# Fitting an antibody Fv to an alkyl sulfatase dimerisation domain

A binder for this site had to cover a few hydrophobic side chains set among many charged and polar ones, which are costly to bury without a partner. The target was an alkyl sulfatase dimerisation domain-containing protein from Nitrospirota, and the site spanned its helices and an acidic C-terminal tail.

Target sequence: MAPALWGLLLVPLWGKQMETEDNVIDELVREIAGLIHEYPKVLERRAADIHASGKDPELAQTLVKAADTMRDSGNLYLTWARHYASVAAGNTDATSDEDETEDFDV

Starting Fv: VH: QITLKESGPTLVKPTQTLTLTCSFSGFSLSTANVGVGWIRQPPGKALEWLALIYAFNQKSHTTSLKTRLTISKDTSKNQVVLTMTNMDPVDTATYYCARAIYFRGASSEAFDIWGQGTTVTVSS VL: ELVLTQPPSVSAAPGQKVTISCSGSSSNSVSDDVSWYQQLPGTAPKLLIYDNSRRPSGIPDRFSGSKSGTSATLGITGLQTGDEADYYCGTDDVIYNLNVFGGGTELTVL

Here is the predicted structure of the unmutated complex.
Amino acid sequence: MAPALWGLLLVPLWGKQMETEDNVIDELVREIAGLIHEYPKVLERRAADIHASGKDPELAQTLVKAADTMRDSGNLYLTWARHYASVAAGNTDATSDEDETEDFDV
Amino acid sequence: QITLKESGPTLVKPTQTLTLTCSFSGFSLSTANVGVGWIRQPPGKALEWLALIYAFNQKSHTTSLKTRLTISKDTSKNQVVLTMTNMDPVDTATYYCARAIYFRGASSEAFDIWGQGTTVTVSS
Amino acid sequence: ELVLTQPPSVSAAPGQKVTISCSGSSSNSVSDDVSWYQQLPGTAPKLLIYDNSRRPSGIPDRFSGSKSGTSATLGITGLQTGDEADYYCGTDDVIYNLNVFGGGTELTVL
């Protein structure tokens, strides 16, 4: 059995997989959004516990600032992730917006 | 000074398509943390968010109206355009555009600067 | 879907304190970041509070915000007749990338 026949058997499966891949990407972005939202809260809860103990106020303050930084980075990540989820689905707005080429080169 | 101003027809007939333009100045849609949204308010009723667009063409629409709404932008003109199809008398409202922004350290955006609004009446 | 519930109206005398509540449904929304907007009669809304408790520049500190669980509160001290307005809470459903406003609260200063 030639290797080319294996390639032909896989083509219909890959085609079907690509029809549903945008749904998988959207689901993944939603999961990522949840984790990005939750992680800074965990840092703040840990900071509150350290603050209540009185043992290391500098670490508590560091964790609060880290939570803010993680929110800023996470919001930027989600903006790009949602953009590329839309591109991958073929749902880019082709309505003649002259900024259609403003993706990752900026 | 940051300003936004809505423009478009003030009277449309049922089934027609509404096109509203938000013209803004004092900022541009150039960074990932800045967007422009549309919010409406029927007479004597609550605010209802409609749609939002960010600098890199990421868009969102309220679920109940998603099939009727299109949002687009022209960054060089500092404009955002909302199109709403199949207008009905229940769509009579004041339509606002507003700047959406992620403030530093915030988990979500807020609408920090609003236009004055434009009143659209849908009547035969 | 996430729903934000506010009391339809509240009232208090000039100089007093009032609070306005905003309660989220028990949805799986992860957004705890409530914003508050003031809408004076005949005008566009104005942002008072973002990120639960932070004030944009120009908002006096007699306006305060807090959040506990799925419930948020706007506090206004030293009430003035110019504070008579409708007040809206808002939030972003980060999971589904949607924005939601509460039903609004009419504040009367008696």

All structures and binding effects here were predicted by computation, and none was measured. HC and LC mark the antibody's heavy and light chains, numbered sequentially rather than by an antibody scheme. Each candidate was compared with the parent sequence, meaning the best design up to that point.

## CDR-H2 and CDR-H3 on the helical face

The first candidate, HC F56Y/G105Q, underperformed in silico. In the parent sequence, HC F56 lay against target W80 and made a backbone hydrogen bond to target H83, while HC G105 made one to target D72. The variant gave no reliable pose. Glycine allows backbone shapes that glutamine disfavors, which may have mattered, but the added hydroxyl could also have been responsible.

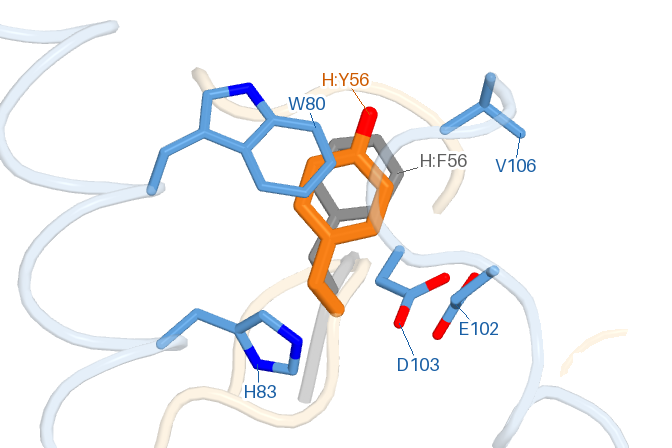
HC F56Y laid onto the parent's pose near target W80 and H83, with the old side chain gray, the new one orange and target residues blue. Only one of the repeated predictions is pictured each time, with dashes for its possible hydrogen bonds; the description keeps to bonds found in a majority of the models.

With HC F56H/A106Y, predicted binding was also weaker. A more polar ring replaced the one beside target W80, and a bulky ring replaced the alanine that had a backbone hydrogen bond to target N75. Either could have disturbed the fit, but the modelled complex was too uncertain to tell.

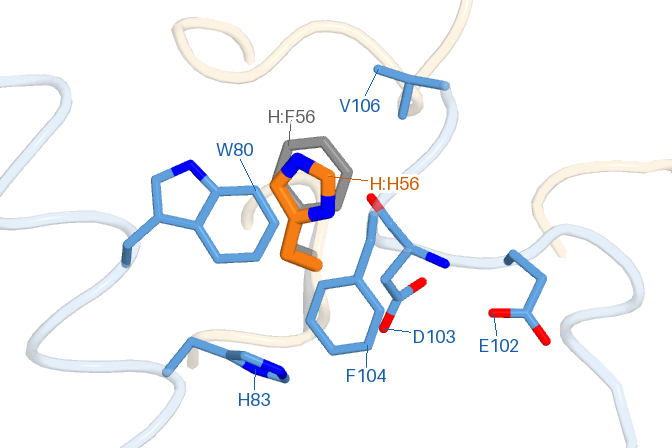
HC F56H beside target W80, H83 and F104.

HC F56L/Q58T produced a predicted gain and became the parent sequence. HC L56 kept the backbone bond and nestled against target T79 and H83 as well as W80. HC T58 still touched target R82 but gave up H83. As the Fv shifted, HC N33 replaced HC A32 against target T79, and HC R104 lost its salt bridge to target D72. A branched aliphatic side chain may fit this patch better than a flat ring, although leucine was not tested alone.

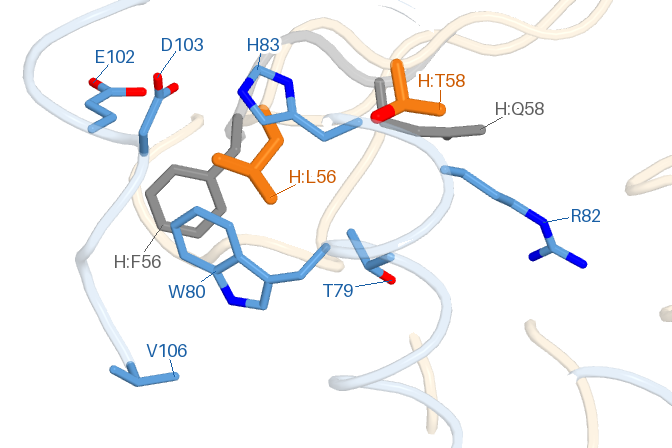
HC F56L/Q58T with target T79, W80, R82 and H83.

## The polar surface around target H37, K41 and R71

LC D32L/V94T left predicted affinity about the same and was not kept. LC D32 had formed a salt bridge with target K41 and a hydrogen bond to target H37, whereas leucine found no lasting partner. LC T94 preserved the backbone bond to target R82. The aspartate's interactions therefore looked dispensable, perhaps because water competes well for exposed charges.

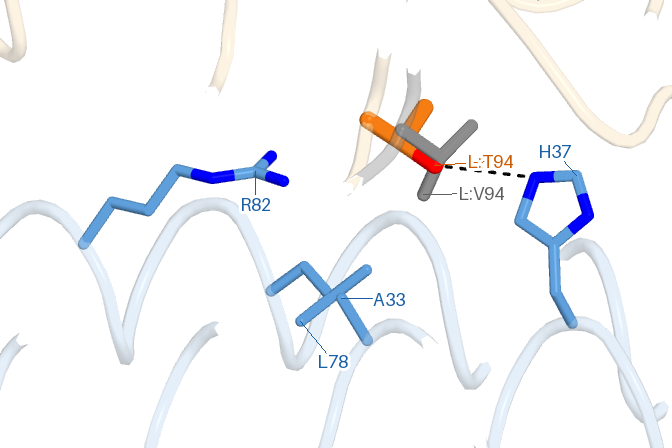
LC V94T among target A33, H37, L78 and R82.

For HC S107W with LC D32A, the result was a large predicted loss. The mutations removed the serine that hydrogen-bonded to target R71 and the aspartate paired with target K41. No dependable pose emerged. Since the previous candidate had tolerated losing that aspartate, tryptophan's bulk was the likelier cause.

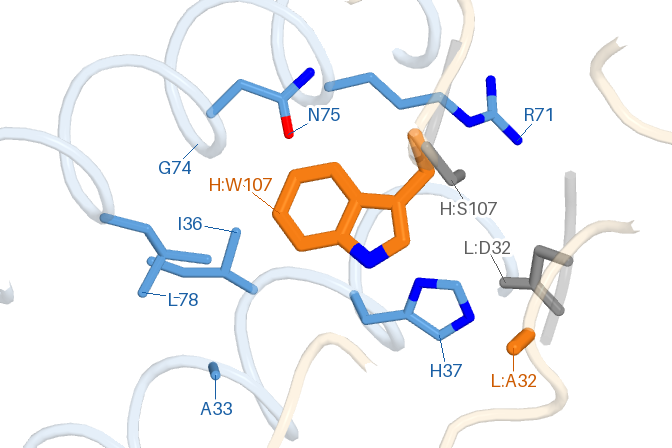
HC S107W and LC D32A with target H37, R71 and N75.

## The heavy-chain loops along target D72 to H83

Predicted affinity decreased with HC L56F/R104P. The restored phenylalanine touched target T79 and W80 and kept its backbone bond, but lacked leucine's packing against target H83. At HC 104, arginine and proline alike only grazed target D72. The pose moved, and a new salt bridge from HC K59 to target E100 evidently did not compensate.

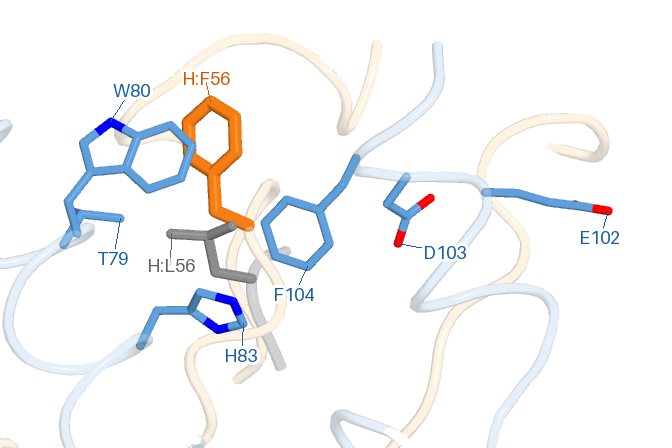
HC L56F against target T79, W80 and H83.

HC Y102N/G105E made predicted binding much weaker. HC Y102 had rested on target N75, and HC G105 had a backbone bond to target D72. The variant could not be placed with confidence, but a glutamate there might both strain the loop and repel the target's aspartate.

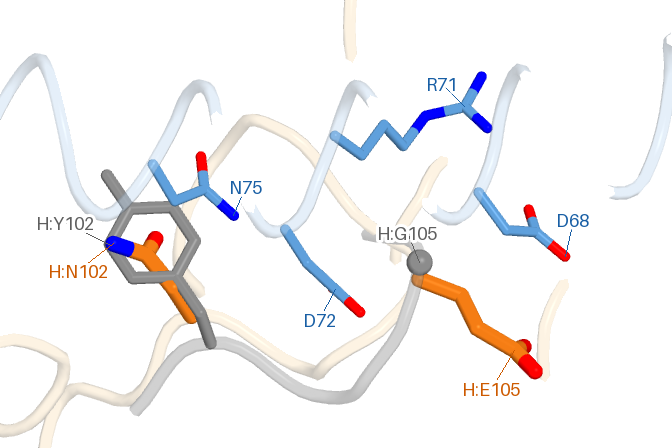
HC Y102N/G105E near target D68, R71, D72 and N75.

Next, HC A32S/L56F underperformed the parent sequence in silico. In a shifted pose, HC S32 touched target L76 where alanine had touched W80. HC F56 reached target L76, T79 and W80 but lost both contacts with H83. Both returns to phenylalanine had thus accompanied a loss, supporting a preference for leucine.

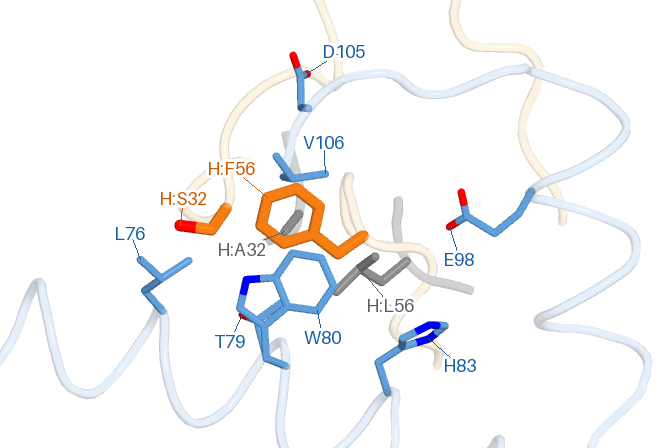
HC A32S/L56F with target L76, T79, W80 and H83.

## CDR-L1 and CDR-H1 on either side of the site

LC D32F/R54K increased predicted affinity and was carried forward. Salt bridges to target K41 and D68 disappeared, LC F32 only brushed target H37, and LC K54 had no stable contact. However, the Fv settled differently, letting LC S31 hydrogen-bond to target H37, E38 and K41. The benefit probably came through this neighboring network, though which mutation enabled it was unclear.

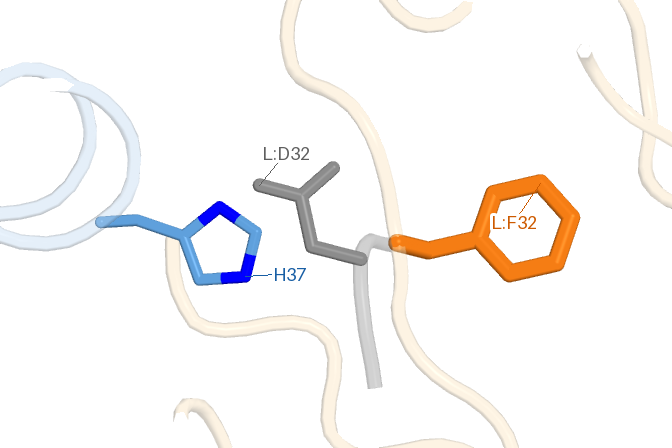
LC D32F near target H37, with the earlier binder laid onto the new pose.

HC A32I/S107W brought a large predicted loss. HC I32 reached target L76, T79, W80 and the tail, where it formed a main-chain hydrogen bond with E102. HC W107 exchanged serine's hydrogen bond to target R71 for packing against target P40, K41, E44 and R71. Covering charged groups with a large ring may have been costly, and tryptophan here had now featured in two steep declines.

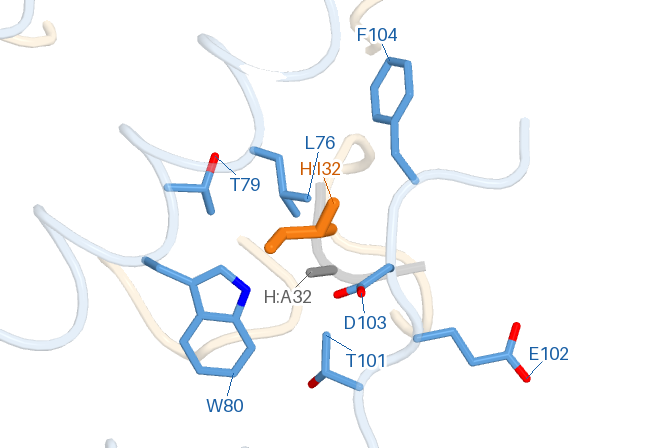
HC A32I among target L76, T79, W80, E102 and F104.

Combining HC N33P with LC V30L weakened predicted binding. HC N33 had lain against target L76 and T79, while proline scarcely reached T79. LC L30 retained target E38 but lost H37. The hydrogen bonds from HC S107 to target R71 and from LC S31 to target E38 also went, suggesting that both chains had loosened their hold.

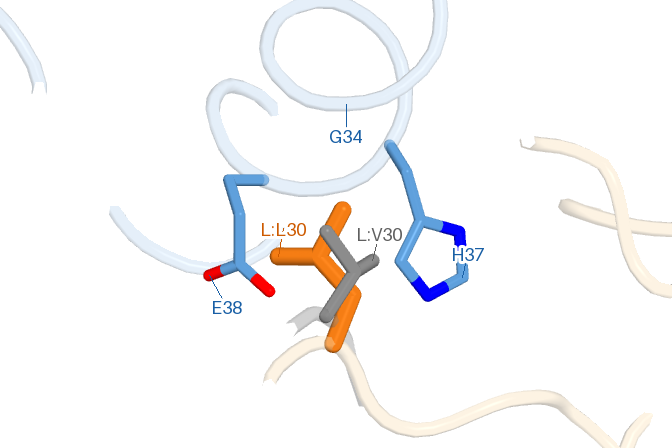
LC V30L beside target G34, H37 and E38.

HC A32L/Y102R outperformed the parent sequence in silico and replaced it. Where alanine had only skimmed target L76, T79 and W80, leucine packed against them and reached T101 and D103 in the tail. With the pose shifted, HC L32 and HC S30 formed main-chain hydrogen bonds with target E102. HC R102 lay on target N75 as tyrosine had, while HC A106 lost its bond to that residue. Filling the hydrophobic patch was the most plausible benefit, though arginine may have contributed. Isoleucine had made similar contacts, so its tryptophan partner may have masked a useful change.

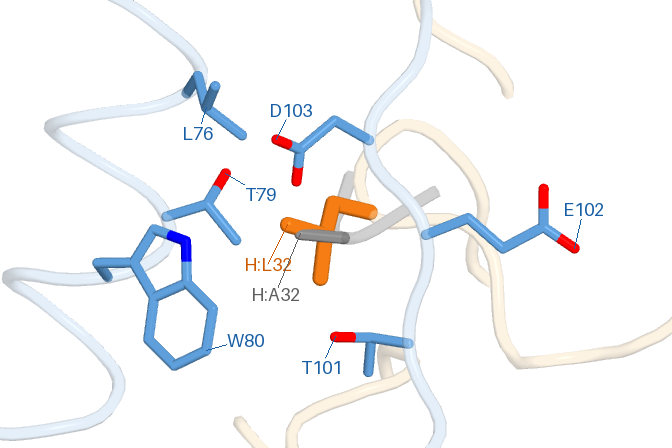
HC A32L with target L76, T79, W80 and T101 through D103.

## CDR-L3 and the heavy chain near the tail

LC I95L/Y96D was neutral in silico, so the parent sequence stayed. Leucine leaned on target R30 just as isoleucine had, and aspartate replaced tyrosine's packing with a salt bridge to the same arginine. Arginine offers both a surface to pack against and a charge, and these seemed about equally useful here.

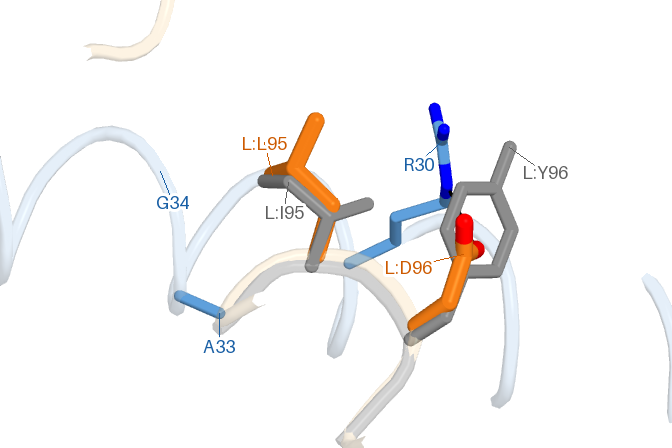
LC I95L/Y96D next to target R30, A33 and G34.

HC T31V with LC V94L gave a predicted loss. HC 31 remained in marginal contact with target E102. LC L94 kept its contacts with target H37 and R82 and added L78. These contacts did not explain the decline.

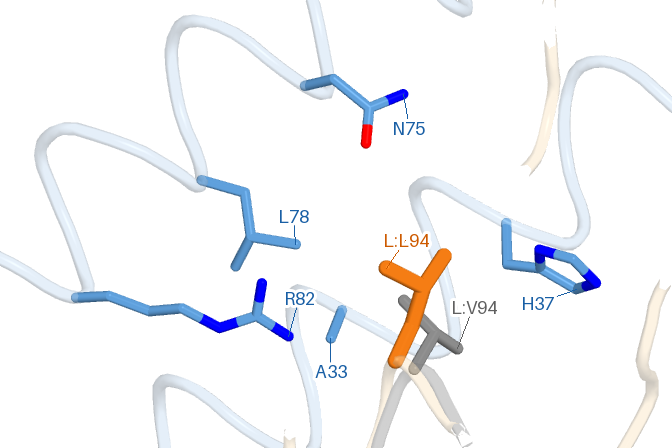
LC V94L with target H37, L78 and R82.

With HC Y54D and LC Y96D, predicted binding was essentially unchanged, and neither was retained. HC D54 just reached target T79, where tyrosine had lacked a consistent contact. LC D96 again paired with target R30, once more without a net benefit.

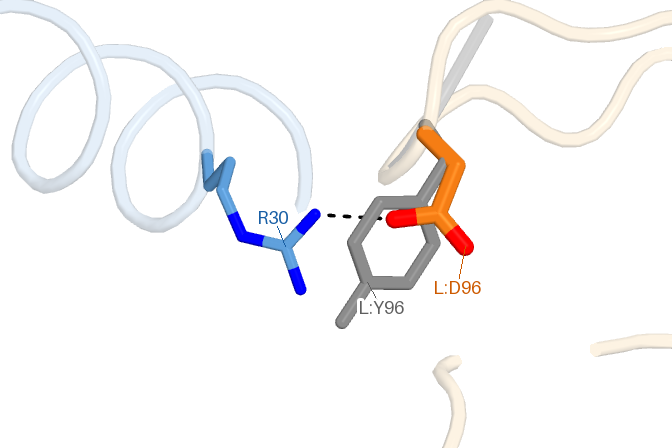
LC Y96D and target R30.

HC R104P with LC L98R also made little difference to predicted affinity and was set aside. Proline kept a faint contact with target D72 but dropped arginine's glancing contacts with the tail, and LC 98 had no regular partner in either form. The main-chain bonds from HC S30 and HC L32 to target E102 vanished, which suggested that they were not essential.

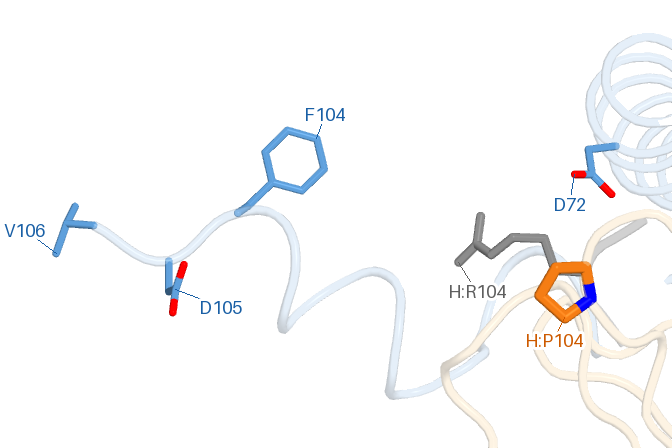
HC R104P near target D72, F104, D105 and V106.

HC R104Y with LC V94W sharply decreased predicted affinity. Tyrosine pressed against target D72, while tryptophan spread over target A33, G34 and H37 and kept the backbone bond to R82. The Fv moved and lost its bonds to target E102, but the previous candidate had tolerated that loss. More likely, one or both large rings forced a poorer overall fit.

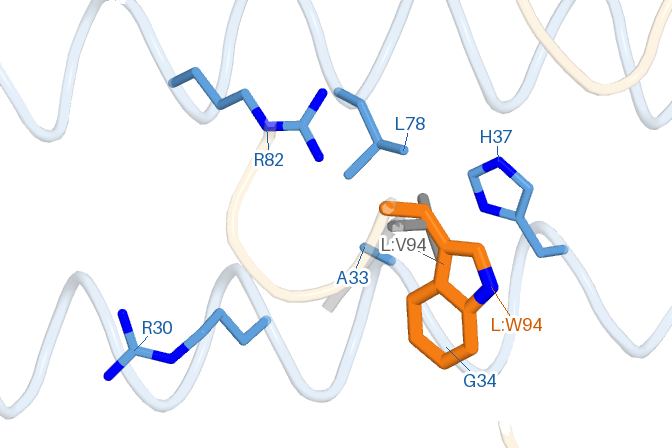
LC V94W among target A33, G34, H37 and R82.

## The whole interface

The best design came from the HC A32L/Y102R candidate and carried HC A32L/F56L/Q58T/Y102R and LC D32F/R54K in all. Its predicted binding was much stronger than that of the starting Fv, with moderate confidence in the modelled interface.

Final Fv: VH: QITLKESGPTLVKPTQTLTLTCSFSGFSLSTLNVGVGWIRQPPGKALEWLALIYALNTKSHTTSLKTRLTISKDTSKNQVVLTMTNMDPVDTATYYCARAIRFRGASSEAFDIWGQGTTVTVSS VL: ELVLTQPPSVSAAPGQKVTISCSGSSSNSVSFDVSWYQQLPGTAPKLLIYDNSKRPSGIPDRFSGSKSGTSATLGITGLQTGDEADYYCGTDDVIYNLNVFGGGTELTVL

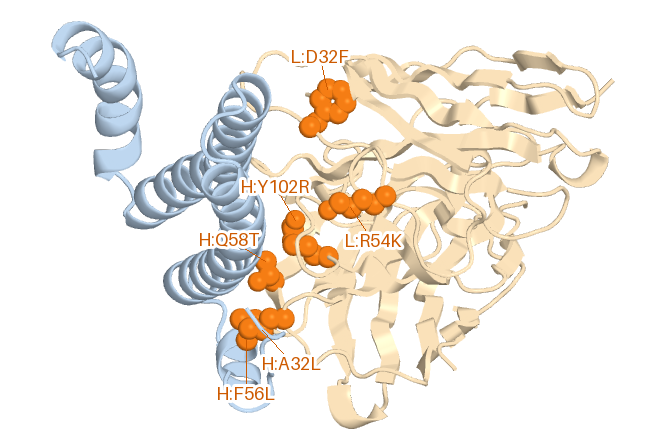
The final complex, with the target pale blue, the binder pale orange and side chains that differ from the start as orange spheres.

Because mutations came in pairs, the preferences of single positions remain inferences. The predictions favor leucine at HC 32 and HC 56, together covering target L76, T79, W80 and H83 and reaching the tail. On the polar side, they favor small hydrogen-bonding residues: LC S31 and LC D33 engaged target H37 and K41, with no need for a charge at LC 32. They also favor keeping HC G105, HC S107 and a compact valine or threonine at LC 94, while target R30 accepted either tyrosine or aspartate at LC 96.

The changes to avoid, on these predictions, are aromatic rings at HC 56, tryptophan at HC 107, larger residues at HC 105 or LC 94, and the pairing of HC N33P with LC V30L. Extra contacts or salt bridges alone were a poor guide. Added bulk appeared most useful where an aliphatic side chain could fill space against the target's hydrophobic patch.